A glutamate on an exposed strand, its charge set beside leucine side chains, was the most distinctive residue of this site on a bacterial EfeO-type cupredoxin-like domain-containing protein. The binder was a nanobody, and both chains are numbered sequentially.

Target: MVAVEAKGGTTTDKEPFPTATLPEGKGYELEAPNAEGRWEVSTYRWDPNQIIVNQGDEVTLEILGVNGAEHPSVIDGYDISFSVKRGQLTTVAFTADKAGVFELRCGTHQPSMVGELIVLAVS

Starting nanobody: QVQLQESGGGLVQAGGSLRLSCATSTHLDSNYIMAWFRQAPGKEREFVAVLFFYNGRTDYANSVKNRFTISRDNAKNTVYLQMNSLKPEDTAVYYCAAFKRSSGTTVGYIEPNWGQGTQVTVSS

Predicted complex (target, then binder):
Amino acid sequence: MVAVEAKGGTTTDKEPFPTATLPEGKGYELEAPNAEGRWEVSTYRWDPNQIIVNQGDEVTLEILGVNGAEHPSVIDGYDISFSVKRGQLTTVAFTADKAGVFELRCGTHQPSMVGELIVLAVS
Amino acid sequence: QVQLQESGGGLVQAGGSLRLSCATSTHLDSNYIMAWFRQAPGKEREFVAVLFFYNGRTDYANSVKNRFTISRDNAKNTVYLQMNSLKPEDTAVYYCAAFKRSSGTTVGYIEPNWGQGTQVTVSS
């Protein structure tokens, strides 16, 4: 799993620079045209952004920091806090003992950088 | 401590291909994650590709998706970066990085072992 800034760009002669405002919060960026007319859009995300496991599974997440200096993060509902830093591997190990949908969340890049831990109930 | 030596860099014309190799001093088992990073002059070192040995999963920077492929040869203790459709913006020093997973902690933080780097230059 990686913590990334997904980025794209174009030029004003192909596509006009947007006039709409970005969603409030952090993790979405829109860079105005440079001298050559190139402008860029980006978003921070987890990749993959969904992790599906069975209740009772022993889970080890291996998270490589790709973009962003630091991502202070939580797995909400499992009381797990960690940090992901550029060029560092972060490992998070836990037992998925609660069924449901839980957020994997970067505190700095909300609302864009929210993933899901999906724990399937066992019968 | 694993030692890493990159090779296969050089000068290539735009649209060309190169294959980088990262030779390792020891056998890499399932506890390893291998990655390629690159650094152009005046820029920060940036991620290129990663291979998770545990499950064989790969991931790529958006700028290189569908052009670059990370792979390994277990018999030769070598990780490769196949670079196709090269562009001038791919010009950089390419670094191999090895992360060895540690056990016994709920949260762990691992710094990579870096290679020395190999220069790739793409002419227009």

That glutamate was target E62. The nanobody's CDR1, CDR2 and CDR3 all touched it, while CDR3 also paired backbone to backbone with the target strand from L89 to A93. Every structure and outcome here was computed, and none was measured in an experiment.

## Mutant 1: Y109->F + E111->Y

In CDR3, Y109 hydrogen-bonded to the backbone of target S83 and lay against S83, Q88 and T90, while E111 hydrogen-bonded to Q88. With both replaced, binding was expected to decrease relative to the starting design. The mutant could not be placed reliably. Losing the tyrosine hydroxyl or the carboxylate may have removed a polar anchor, but the mutations were not separated.

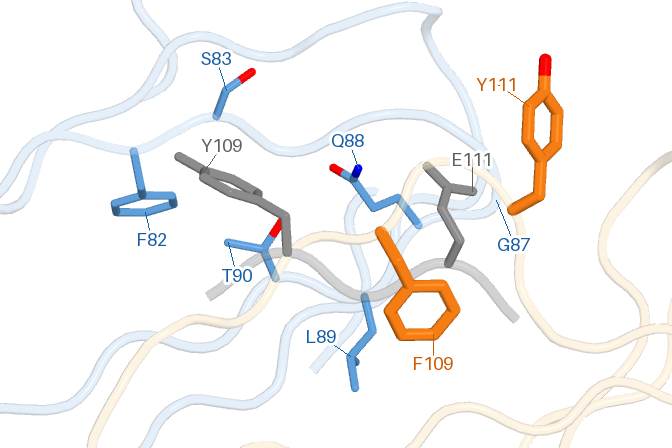
Y109->F + E111->Y laid onto the starting pose near target S83, Q88 and T90, with old side chains gray, new ones orange and target residues blue. Each close-up shows one of several predicted models, with close polar atoms joined by dashes; the text goes by what most predictions agree on, which may be fewer bonds.

## Mutant 2: Y54->S

Y54 in CDR2 had no lasting contact with the target. Introducing serine raised the predicted affinity greatly. S54 hydrogen-bonded to target E62, although framework E44 lost its salt bridge to target R86. The short side chain probably placed a donor where the long tyrosine could not. This became the running best.

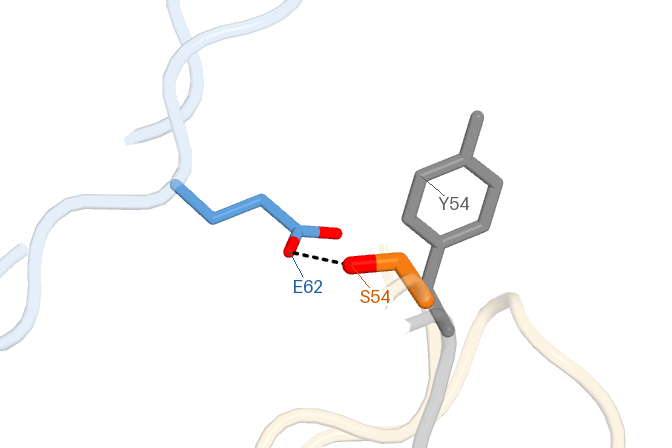
Y54->S beside target E62.

## Mutant 3: R57->Y

In the running best, CDR2 residue R57 formed a salt bridge with target D47 and rested on P48. Bearing tyrosine instead, the binder was predicted to bind less strongly. Y57 still touched P48, but the salt bridge disappeared, as did the S54 bond to E62. The positive charge may have helped hold the loop in position, and R57 was retained.

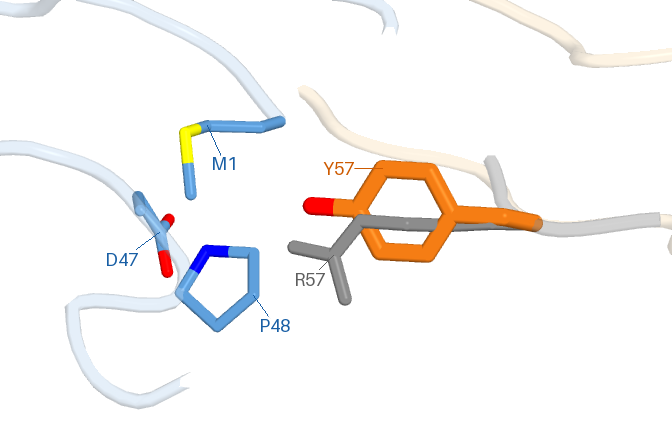
R57->Y with target M1, D47 and P48.

## Mutant 4: F52->V + F99->I

F52 in CDR2 lay against target E62, and F99 in CDR3 covered L64, G87, Q88 and L89. When both were changed, the predicted outcome was a steep decline, with no dependable pose. Two shorter, branched side chains may have left the interface underfilled. The pair was dropped.

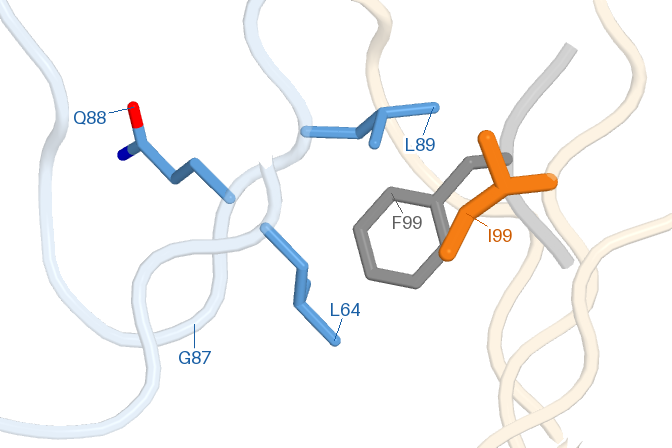
F99->I with target L64, G87, Q88 and L89.

## Mutant 5: F52->L + Y109->V

These mutations replaced the F52 ring on target E62 and the Y109 ring on S83, Q88 and T90. In this mutant, predicted recognition was far poorer, and its placement was uncertain. Lost aromatic surface and the missing hydroxyl were plausible causes, though neither mutation could be singled out. Both rings stayed.

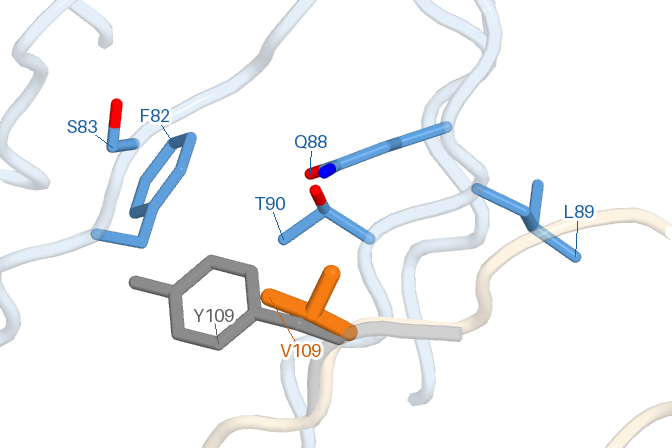
Y109->V with target S83, Q88 and T90.

## Mutant 6: S102->D

S102 in CDR3 only grazed target T91. The aspartate mutant looked like an improvement in the predictions and became the running best. D102 had no persistent target contact, so the contacts did not explain the gain.

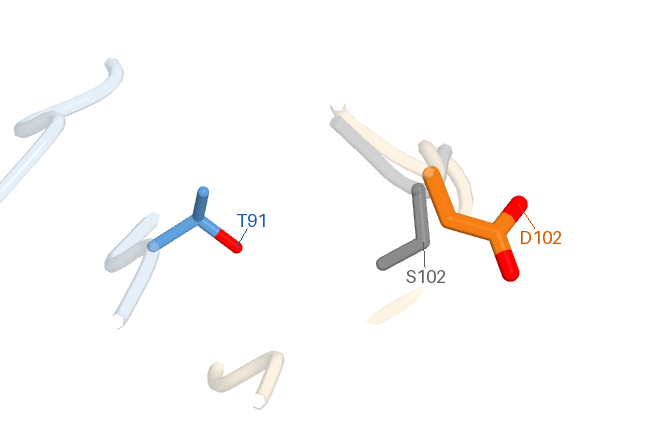
S102->D near target T91.

## Mutant 7: F99->M

With methionine replacing the CDR3 ring that covered target L64, G87, Q88 and L89, binding was expected to stay level with the running best. M99 kept L64 and L89, while binder P112 picked up G87. A long, flexible hydrophobic chain apparently reached both leucines well enough. F99 was kept.

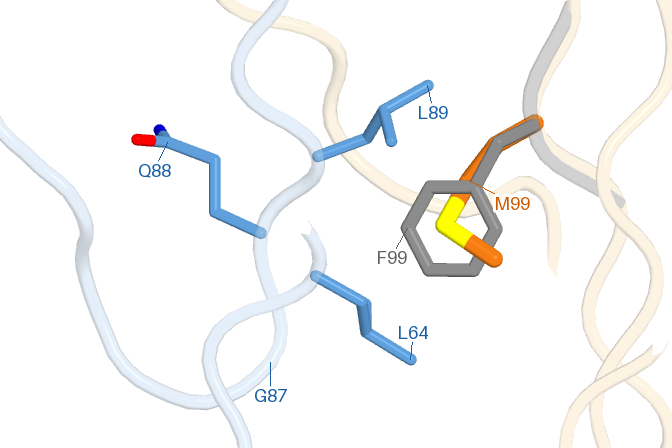
F99->M with target L64, G87, Q88 and L89.

## Mutant 8: F52->Y + T106->W

F52 now touched target M1 as well as E62, and T106 in CDR3 made a backbone hydrogen bond with A93. Introducing both mutations lowered the predicted affinity sharply, and no trustworthy pose emerged. The added hydroxyl might have crowded E62, or the bulky indole might have disturbed the strand pairing. Neither was carried forward.

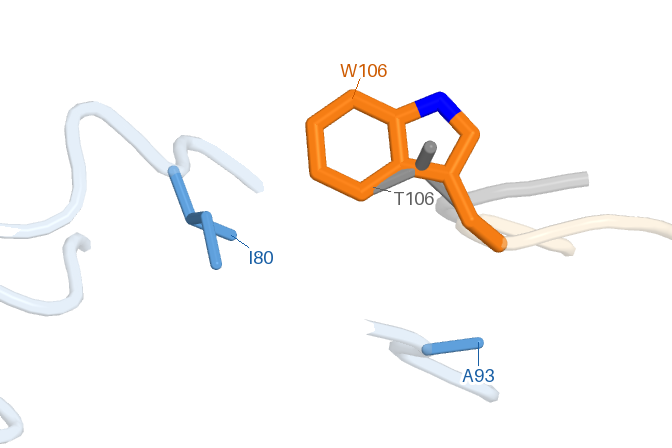
T106->W with target I80 and A93.

## Mutant 9: R101->V + G108->A

In CDR3, R101 lay against target E62 and T91 and formed a salt bridge with E62, while the G108 backbone hydrogen-bonded to T91. Bearing both substitutions, the binder was predicted to bind more strongly. V101 still touched E62 and T91, without the salt bridge, and A108 kept only the backbone-to-backbone bond. Less flexible residues may have steadied the loop, but neither could be credited alone. Both entered the running best.

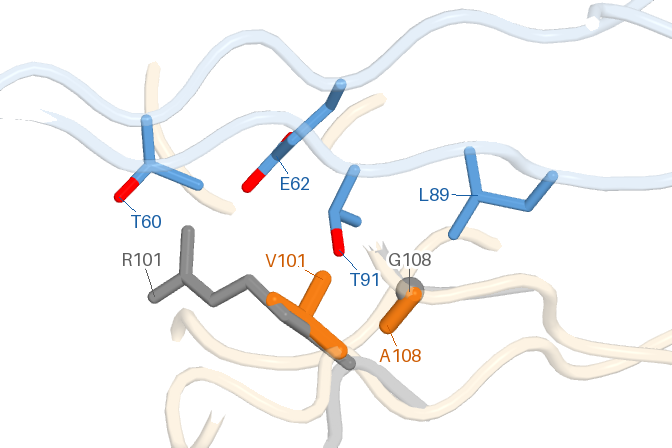
R101->V + G108->A with target T60, E62, L89 and T91.

## Mutant 10: L28->I

L28 in CDR1 sat away from the target. The predicted result of changing it to isoleucine was essentially no change. I28 made no contact either, and at target T91 a new backbone hydrogen bond from binder D102 came with the loss of V101 packing. L28 stayed.

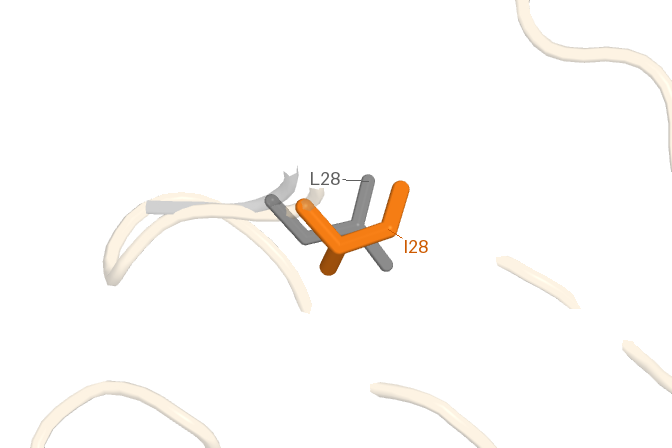
L28->I, with no target residue close enough to draw.

## Mutant 11: K100->E

K100 in CDR3 had no regular partner on the target. With its charge reversed, predicted recognition was intact. E100 also found no partner, which probably explained the tolerance, although V101 slipped off target E62. The mutation was not kept.

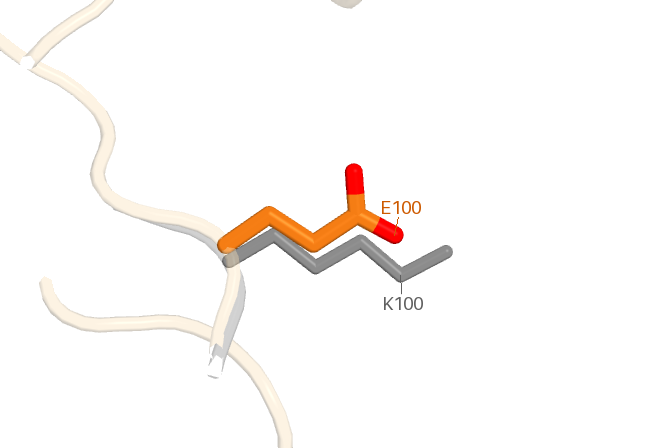
K100->E, with no target residue within drawing range.

## Mutant 12: S54->R

S54 in CDR2 hydrogen-bonded to target E62. The arginine mutant looked like a wash in the predictions. R54 made a salt bridge with E62, binder F52 gained target V2 and R57 bonded to the D47 backbone, while V101 lost T91. A polar link to E62 seemed to serve about equally with or without a charge, and S54 remained.

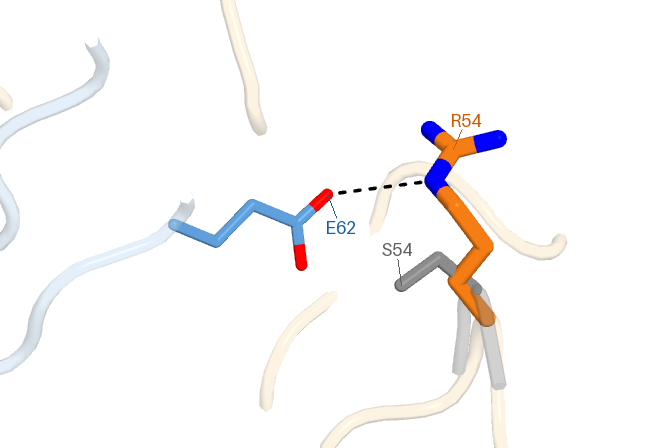
S54->R beside target E62.

## Mutant 13: D59->S

D59 in CDR2 rested on target V2, close to the like charge of D47. Once serine took its place, binding was expected to stay about level. S59 still touched V2, so the repulsion it removed had probably cost little. The running best was unchanged.

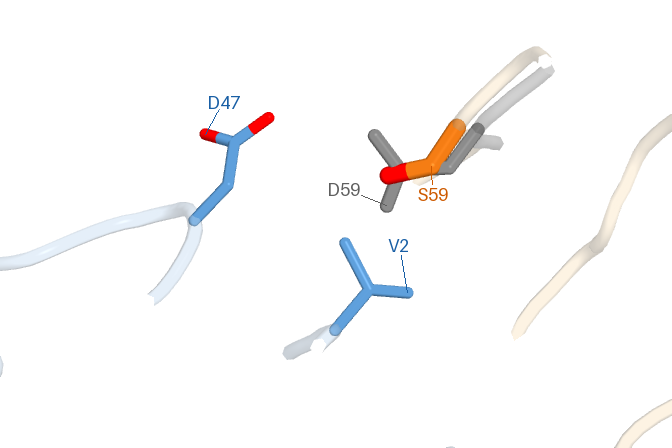
D59->S with target V2 and D47.

## Mutant 14: F99->I

At this stage F99 lay against target L64, Q88 and L89. Introducing isoleucine alone lowered the predicted affinity. I99 touched only L89, and V101 lost T91, though binder P112 gained G87. Since methionine had kept L64 and held level, isoleucine probably lacked the reach to span both leucines. This may also have contributed in mutant 4. F99 stayed.

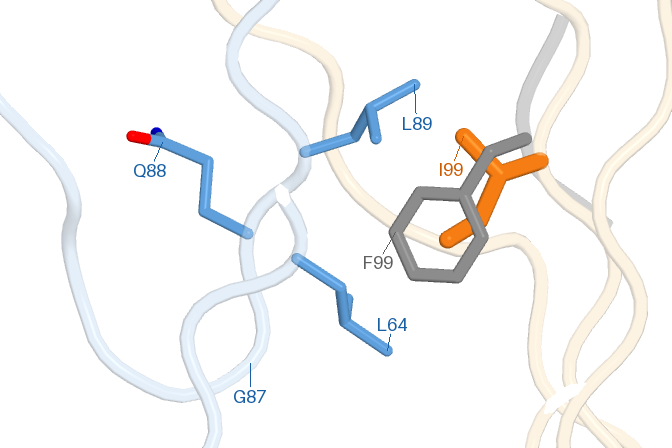
F99->I with target L64, G87, Q88 and L89.

## Mutant 15: D59->S + K100->E

This pair changed D59, on target V2 and near D47, together with the unpartnered K100. Bearing both, the binder was predicted to bind with much the same strength. S59 kept V2 and E100 stayed clear of the target, as in the single mutants. The pair was not adopted.

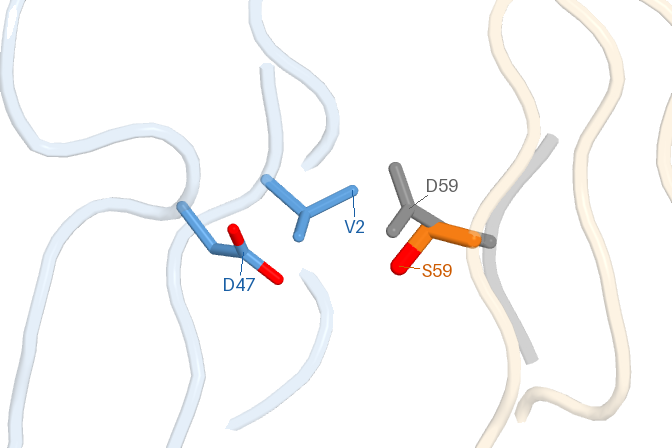
D59->S with target V2 and D47.

## Mutant 16: L28->I + K100->E

Neither L28 nor K100 held a target contact. When they were changed together, the predicted outcome was no appreciable change. Both new residues stayed out of the interface, likely the reason they mattered little, and V101 lost target T91. The running best stood.

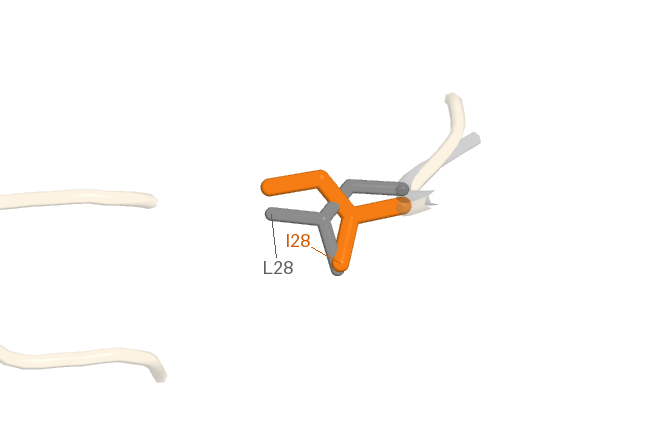
L28->I, with no target residue near enough to show.

## What the target wanted

The overall best was mutant 9, carrying Y54->S + R101->V + S102->D + G108->A. It was predicted to bind far better than the start, with moderate confidence in its interface.

Final nanobody: QVQLQESGGGLVQAGGSLRLSCATSTHLDSNYIMAWFRQAPGKEREFVAVLFFSNGRTDYANSVKNRFTISRDNAKNTVYLQMNSLKPEDTAVYYCAAFKVDSGTTVAYIEPNWGQGTQVTVSS

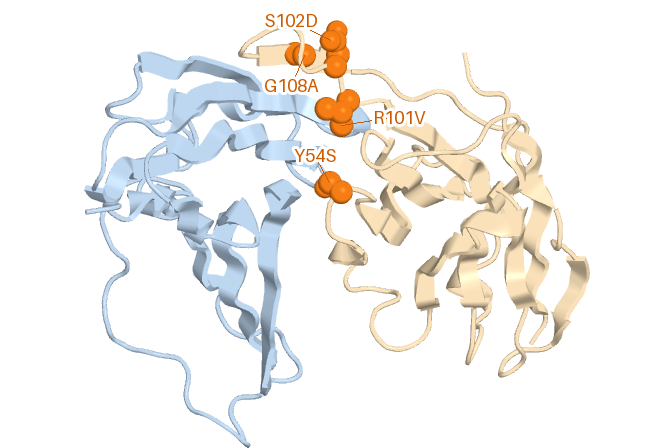
The final complex, with the target pale blue, the binder pale orange and side chains that differ from the start as orange spheres.

The predictions favored a hydrogen-bond donor at binder position 54 for target E62, either serine or arginine, and a positive charge at 57 for target D47. They favored a long hydrophobic side chain at 99, phenylalanine or methionine, spanning target L64 and L89. Binder I33, F47 and V50 also covered these leucines but were never varied.

In CDR3, the favored design paired the backbones of T106, A108 and I110 with target A93, T91 and L89, while Y109 and E111 bonded to S83 and Q88. Valine at 101 with alanine at 108 was favored as a pair, and aspartate at 102 for no evident reason. The mutations tried at 28, 59 and 100 made little predicted difference.

The predictions argued against tyrosine at 54 or 57 and isoleucine at 99. Every mutant that altered F52, T106, Y109 or E111 was also predicted to bind worse, but each carried two mutations, so the case for preserving any one of these residues remained tentative.